# Fitting a nanobody to a DUF4224 protein

The target is a small DUF4224 domain-containing protein from Burkholderiales. The site of interest is mostly helical, with adjoining loops, and mixes hydrophobic and charged side chains. The binder is a nanobody, a single antibody domain with three variable loops, CDR1 to CDR3. Every structure and binding effect described here is a computational prediction, not a measurement.

Target sequence: MNDYLSMHELAELIGCKANQRALMMKWLTAHRWRYVVDAHGQPKVARAYRDKKLGIANEIENKKHDETPNLKAFAHA

Starting nanobody: QVQLVETGGGLVQAGGSLRLSCATSGFISNIVAKGWYRQAPGKERELVASIFTSGYTRYADSVKGRFTISRDNAKNTISLEMNSLKPDDTAVYYCNIIRREGGFKSNWGQGTQVTVSS

Structure prediction before any mutation:
Amino acid sequence: MNDYLSMHELAELIGCKANQRALMMKWLTAHRWRYVVDAHGQPKVARAYRDKKLGIANEIENKKHDETPNLKAFAHA
Amino acid sequence: QVQLVETGGGLVQAGGSLRLSCATSGFISNIVAKGWYRQAPGKERELVASIFTSGYTRYADSVKGRFTISRDNAKNTISLEMNSLKPDDTAVYYCNIIRREGGFKSNWGQGTQVTVSS
């Protein structure tokens, strides 16, 4: 199972196009969503985190450690 | 406004099968996910299954391999196929959608009773 949302899944979550990574990061930051930026500059949102933020996860899955904020989520040129 | 209507609940013997359907009346845009939840007496409502617009599905551990969520986008319906039913599956089953509207908002159906007798 992929631990991170694909760019298409992230686009559906945010309501944008899959190639609009700058818009995605602006949205995620403005709405205080946790994300990391990979070596290619693409935003990564954990699938378990998305499920929790949407209220989909149950108690057993909620015991997994949340991702801590990552300084790369704020790193950019 | 938008209404979700569940059908297909009822009384069934353990080991039996049921198929729930959820139809949406009204217009909904910006749907992120659809799903089924259930609530037994004295318990909190829990996830059963969800399906995202991408096609990604997730199931509660207690129903994996026995329940299958599916969708028909042309009819704006989702279904829950429930096989190998156990008395512990007895609950009111609710249809849910999650949509983008400023943030994320849910709509809930009225619920349909599923009772599994031993």

Residues are numbered sequentially along each chain, rather than by an antibody scheme. At the start, the nanobody's CDR2 faces target Glu9, Arg47, Arg50, Asp51 and Ile56, while CDR3 reaches target Leu13, Trp27, Trp33, Leu54 and Ile56. In each round, a script mutates the best design so far, called the parent sequence.

## Round 1

Problem: Would S54N, Y56T and F104Q help or hurt the interaction with the target?

Solution: Hurt, and badly, the prediction says. In the parent sequence, Ser54 hydrogen-bonds to target Glu9, Tyr56 rests against target Met1 and Arg47, and Phe104 nestles among target Leu13, Trp27, Trp33 and Leu54. The variant cannot be placed reliably on the target. A polar glutamine seems ill suited to that greasy patch, but any of the mutations could contribute.

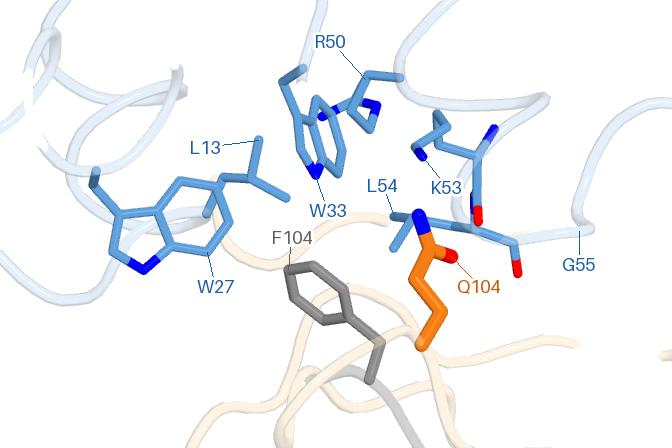
F104Q laid onto the parent pose near target Leu13, Trp27, Trp33 and Leu54, with the old side chain gray, the new one orange and target residues blue. These views use one predicted model apiece and draw its polar contacts as dashes; the text follows the consensus of the predictions, so the two can differ.

## Round 2

Problem: Does combining F52S, Y56P and F104L favour binding or disfavour it?

Solution: It is predicted to disfavour it strongly. All three mutations remove aromatic rings, including that of binder Phe52, which lies against target Arg50 and Ile56. No dependable complex emerges. Lost packing is a plausible cause, and proline may also distort CDR2.

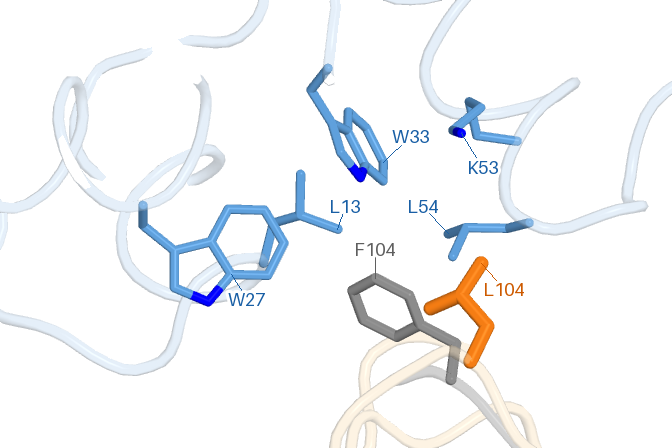
F104L overlaid on the parent pose, beside target Leu13, Trp27, Trp33 and Leu54.

## Round 3

Problem: Could S54A and Y56E weaken the interaction with the target?

Solution: Unlikely; they are predicted to strengthen it, and both join the parent sequence. Binder Ala54 gives up serine's hydrogen bond but sits against target Glu9 and Glu12. Binder Glu56 loses tyrosine's contact with target Met1, still touches target Arg47, and forms salt bridges with that arginine and its neighbour Arg50.

This charge pairing probably outweighs the costs. Binder Glu56 lies near the acidic target Glu9, while binder Arg58 loses its salt bridge to target Glu61 and now sits close to the target's arginines.

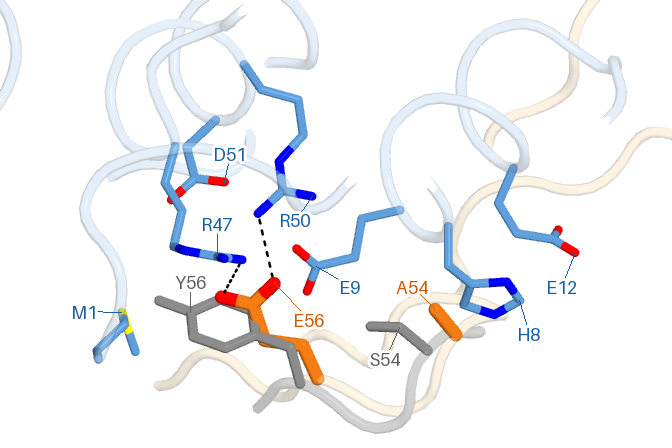
Y56E and S54A with target Glu9, Glu12, Arg47 and Arg50.

## Round 4

Problem: Would R58K help or hurt the interaction?

Solution: Help, according to the model, so it is carried forward. In CDR2, Arg58 pairs with target Asp51 and touches target Arg47 and Ile56, but brings positive charge near target Arg47 and Arg50. Lysine keeps the salt bridge and settles against the aspartate, which may ease the repulsion. The backbone of framework Leu47 also gains a hydrogen bond to target Asn58.

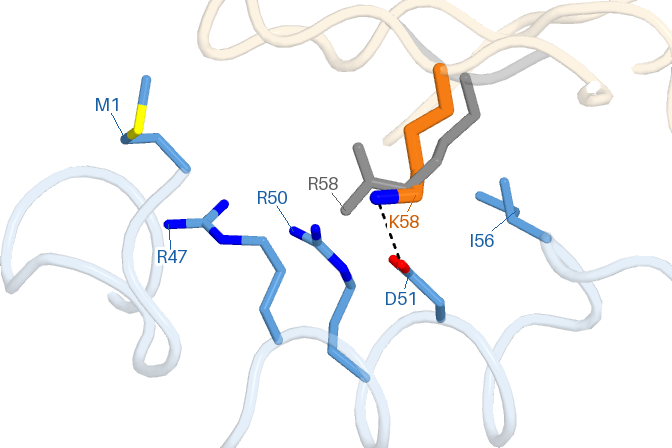
R58K with target Arg47, Arg50, Asp51 and Ile56.

## Round 5

Problem: Does pairing E56F with K58F favour binding or disfavour it?

Solution: Disfavours it, by a wide computed margin. Binder Glu56 and Lys58 complement target Arg47, Arg50 and Asp51, and phenylalanine cannot replace their salt bridges. The variant's placement is uncertain, but this charged surface seems a poor home for a pair of nonpolar rings.

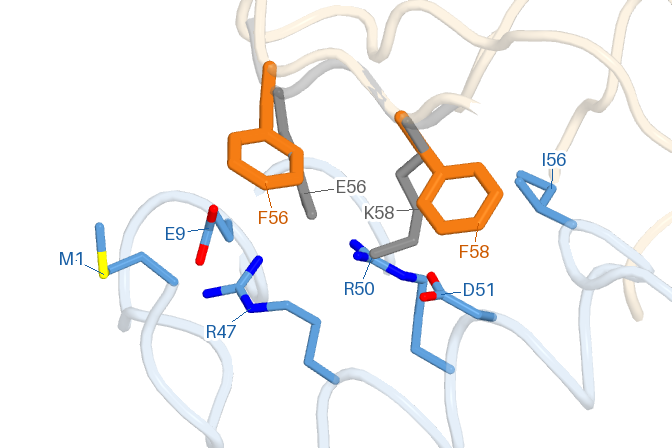
E56F and K58F superimposed on the parent pose, near target Arg47, Arg50 and Asp51.

## Round 6

Problem: Could I98Y weaken the interaction?

Solution: Yes, a large weakening is predicted. Ile98, in CDR3, fits against target Leu54 and Ile56. Tyrosine keeps the latter contact but trades the former for a hydrogen bond to that leucine's backbone. The nanobody shifts and loses its hydrogen bond to target Asn58, suggesting that the larger ring disturbs the overall fit.

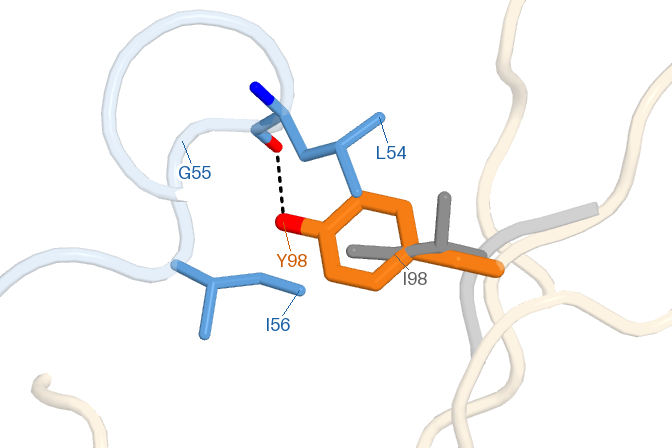
I98Y beside target Leu54, Gly55 and Ile56.

## Round 7

Problem: Would E56Y and F104Y help or hurt the interaction?

Solution: Hurt, with a steep drop in predicted binding. E56Y removes the salt bridges to target Arg47 and Arg50, and F104Y adds a hydroxyl to the ring lying among the target's leucines and tryptophans. No trustworthy pose results. The starting nanobody docks with Tyr56, which casts suspicion on F104Y, although that mutation is not tested alone.

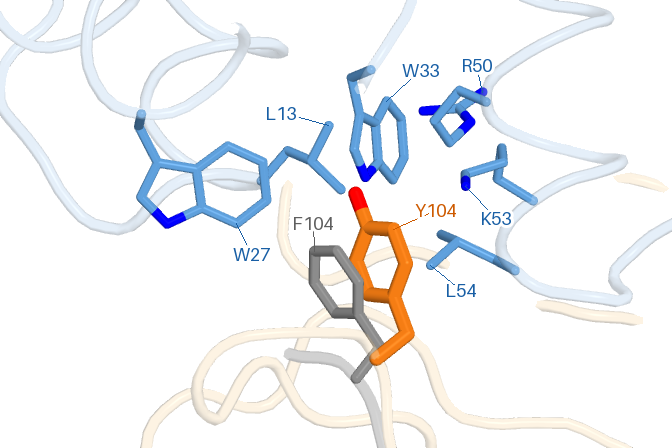
F104Y laid onto the parent pose among target Leu13, Trp27, Trp33 and Leu54.

## Round 8

Problem: Does the combination of F52Q, A54N and I98W favour binding or disfavour it?

Solution: It heavily disfavours modelled binding. Binder Phe52 and Ile98 both cover target Ile56; here one turns polar and the other much bulkier. Asparagine also needs more room than alanine beside target Glu9 and Glu12. Without a reliable structure, these possible causes cannot be separated.

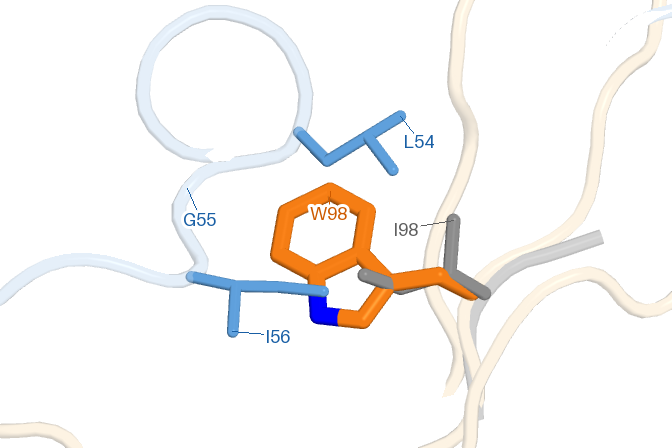
I98W overlaid on the parent pose, next to target Leu54, Gly55 and Ile56.

## Round 9

Problem: Could F52T and G102R weaken the interaction?

Solution: Yes, they are expected to weaken it greatly. Threonine offers less surface than phenylalanine to target Arg50 and Ile56. Gly102, in CDR3, hydrogen-bonds through its backbone to target His31, and arginine might not allow the same loop shape. Both ideas are tentative, since the variant has no clear placement.

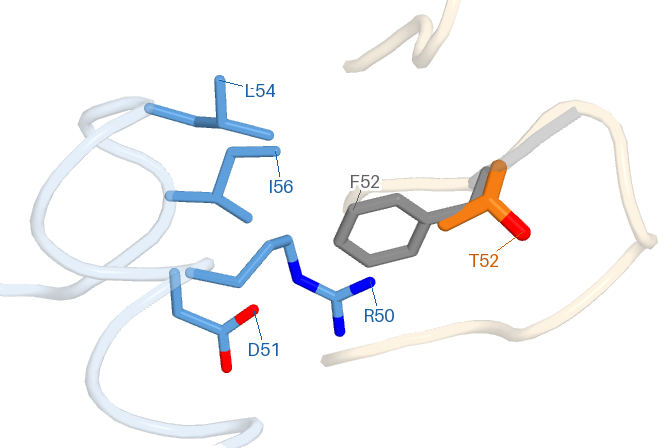
F52T superimposed on the parent pose, with target Arg50, Leu54 and Ile56.

## Round 10

Problem: Would I98F help or hurt the interaction?

Solution: Hurt, and the predicted loss is large. Phenylalanine still touches target Leu54 and Ile56, so its own contacts do not explain the result. Elsewhere, binder Val32 parts from target Leu13, and the hydrogen bond to target Asn58 disappears. Together with I98Y, this suggests that the position needs isoleucine's compact shape as well as its hydrophobicity.

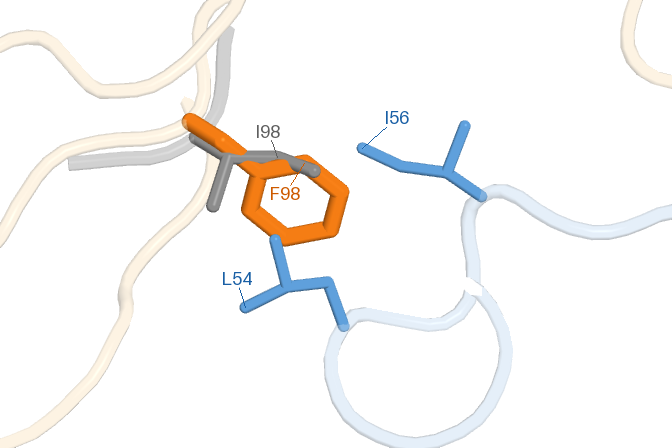
I98F against target Leu54 and Ile56.

## Round 11

Problem: Does introducing F52D, A54Y and K58Y favour binding or disfavour it?

Solution: Disfavours it sharply, in the prediction. Aspartate puts a charge where a ring covered target Ile56. One tyrosine may crowd target Glu9 and Glu12, and the other removes the salt bridge to target Asp51. The model finds no convincing arrangement, leaving each mutation's share unknown.

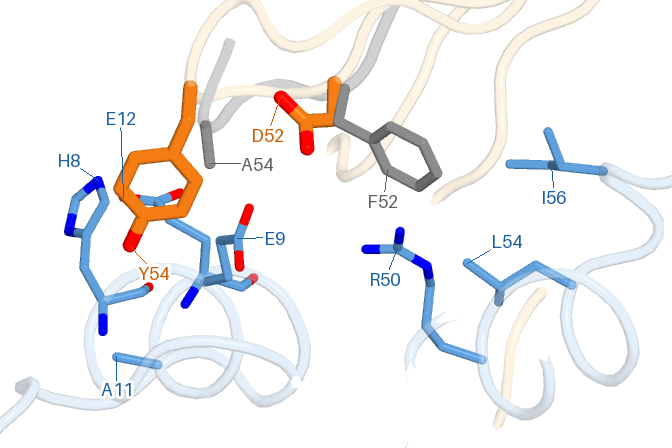
A54Y and F52D laid onto the parent pose, near target Glu9, Glu12, Arg50 and Ile56.

## Round 12

Problem: Could R100P weaken the interaction?

Solution: Yes, computed binding is far weaker. Arg100, in CDR3, lies along target Ile14 and Gly15, whereas proline meets target Trp27 in a shifted pose. New contacts appear, including binder Val32 and Phe52 against target Leu54. However, binder Phe104 leaves target Leu13, binder Ala54 leaves target Glu9, and framework Tyr37 loses its hydrogen bond to the backbone of target Gly55. Proline's rigid ring may reshape the loop and unseat its neighbours.

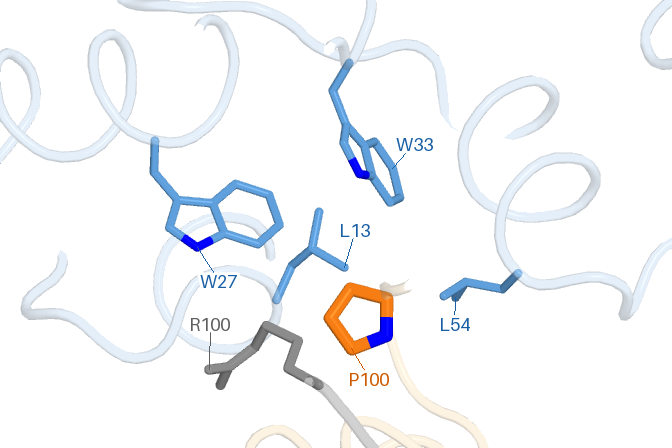
R100P with the parent nanobody laid onto the new pose, near target Leu13, Trp27, Trp33 and Leu54.

## Round 13

Problem: Would S50T, F52R and F104L help or hurt the interaction?

Solution: They are predicted to hurt it severely. Binder Ser50 only grazes target Ile56, and threonine is a modest change. More suspect are the arginine, which could repel target Arg50, and the leucine, which may underfill the patch around target Trp27 and Trp33. The variant's pose is too uncertain to check either idea.

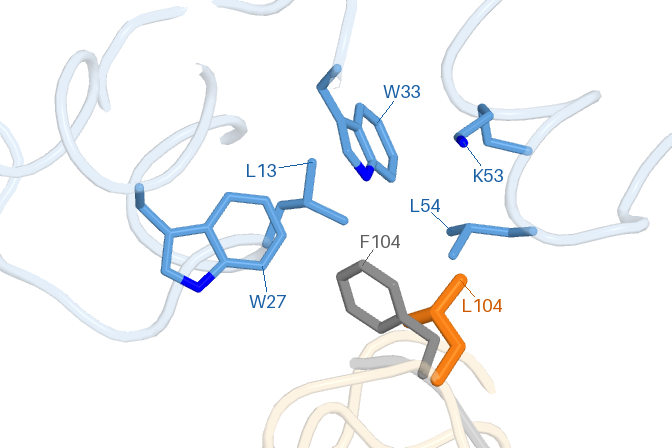
F104L overlaid on the parent pose, facing target Leu13, Trp27, Trp33 and Leu54.

## Round 14

Problem: Does F52E with A54R favour binding or disfavour it?

Solution: Strongly disfavours it, the calculation indicates. On paper the charges match, since binder position 52 faces target Arg50 and position 54 faces target Glu9 and Glu12. Yet no credible complex is found. Opposite charges may not make up for losing the ring on target Ile56, or for squeezing arginine into alanine's space.

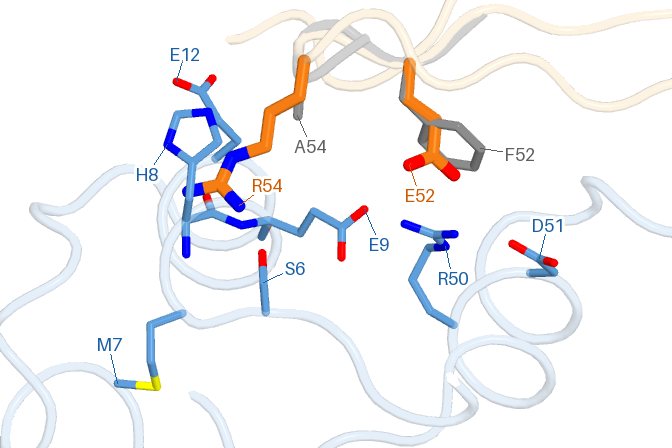
A54R and F52E superimposed on the parent pose, with target Glu9, Glu12 and Arg50.

## Round 15

Problem: Could F52L and T53R weaken the interaction?

Solution: Yes, the expected weakening is large. Leucine stays hydrophobic but lacks the flat face that binder Phe52 offers target Arg50 and Ile56. Binder Thr53 just brushes target Glu12, and the variant docks too uncertainly to tell whether arginine could pair there. Either mutation may be responsible.

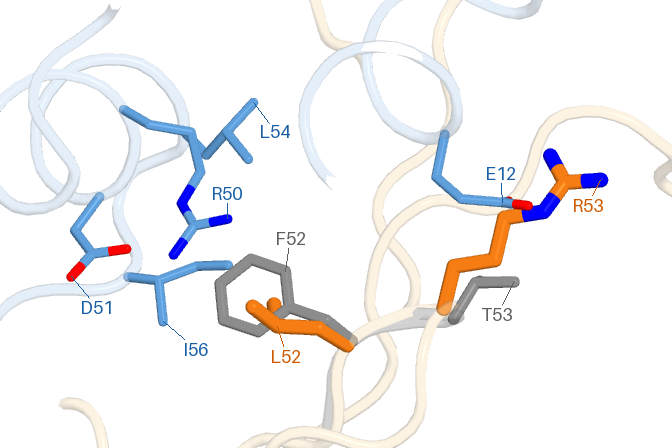
F52L and T53R laid onto the parent pose, beside target Glu12, Arg50 and Ile56.

## Round 16

Problem: Would K34R, S50V and T57I help or hurt the interaction?

Solution: Help, the model predicts, and all three enter the parent sequence. Where binder Ser50 hardly reaches target Ile56, valine packs against it, adding to the hydrophobic cover from binder Leu47, Phe52 and Ile98. Position 34 in CDR1 and position 57 in CDR2 make no consistent target contact before or after. Valine offers the most visible explanation, but the others could help indirectly.

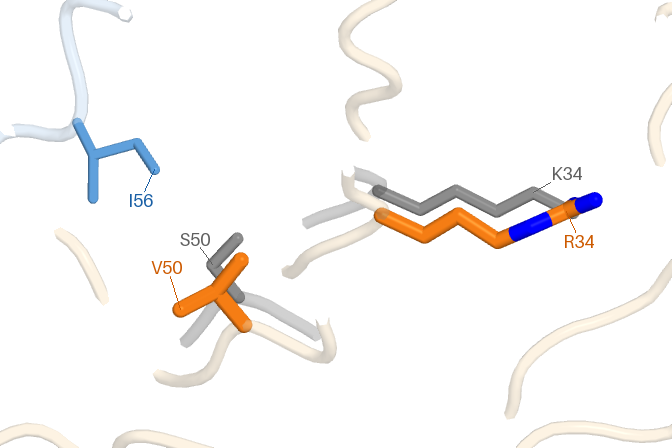
S50V and K34R, shown with target Ile56.

## Round 17

Problem: Does E56A favour binding or disfavour it?

Solution: Disfavours it, as predicted binding falls. Alanine loses the salt bridges to target Arg47 and Arg50, along with the packing against the former, and only skims target Glu9. Like charges are relieved too: the acid near target Glu9 is gone, and binder Lys58 is no longer close to target Arg50. The net loss suggests that glutamate's interactions are worth those costs.

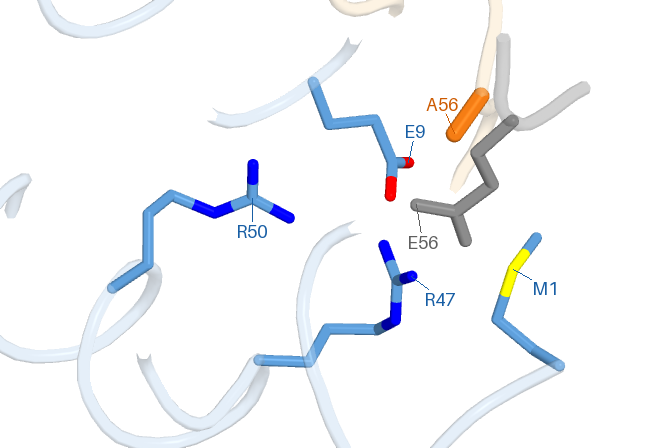
E56A with target Glu9, Arg47 and Arg50.

## Round 18

Problem: Could T53V, R100K and F104I weaken the interaction?

Solution: Yes, modelled binding is much poorer. Binder Ile104 retains contact with target Leu54 but lets go of target Leu13, Trp27 and Trp33. Binder Lys100 moves its hydrogen bond from the backbone of target Glu12 to that of Leu13, and touches target Leu13, Ile14 and Trp27. Binder Gly102 loses its bond to target His31.

Binder Val53 and Val32 gain packing on target Glu12 and Leu54, respectively, but this apparently cannot offset the disruption in CDR3.

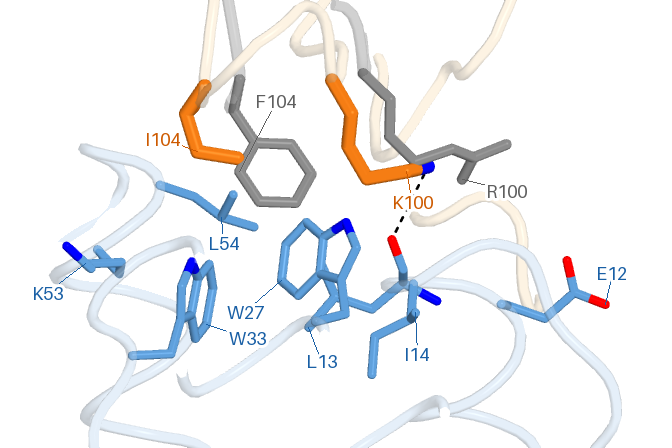
R100K and F104I among target Glu12, Leu13, Ile14, Trp27, Trp33 and Leu54.

## What this target wants

The best design comes from round 16 and carries K34R, S50V, S54A, Y56E, T57I and R58K. Its predicted binding is far better than the starting nanobody's, and its interface is modelled with confidence.

Final nanobody: QVQLVETGGGLVQAGGSLRLSCATSGFISNIVARGWYRQAPGKERELVAVIFTAGEIKYADSVKGRFTISRDNAKNTISLEMNSLKPDDTAVYYCNIIRREGGFKSNWGQGTQVTVSS

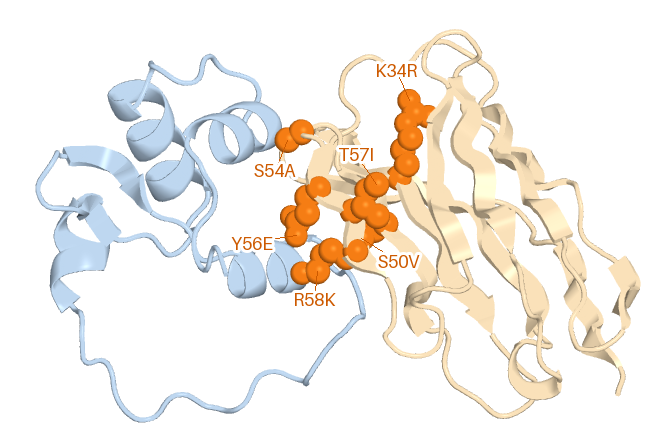
The whole final complex, with the target pale blue, the binder pale orange and side chains that differ from the start as orange spheres.

The predictions favour closely fitting hydrophobic cover around target Leu54 and Ile56, supplied by binder Leu47, Val50, Phe52 and Ile98, with Phe104 spanning target Leu13, Trp27, Trp33 and Leu54. Every variant lacking either phenylalanine fares much worse, though each also carries other mutations.

Along CDR2, they favour a small residue such as alanine at 54, glutamate at 56 for target Arg47 and Arg50, and lysine at 58 for target Asp51. In CDR3, they favour keeping Arg100 and Gly102, which hydrogen-bond to the backbone of target Glu12 and to target His31, respectively.

The clearest things to avoid, each predicted from a single mutation, are phenylalanine or tyrosine at binder position 98, proline at 100, and trimming the glutamate at 56 to alanine.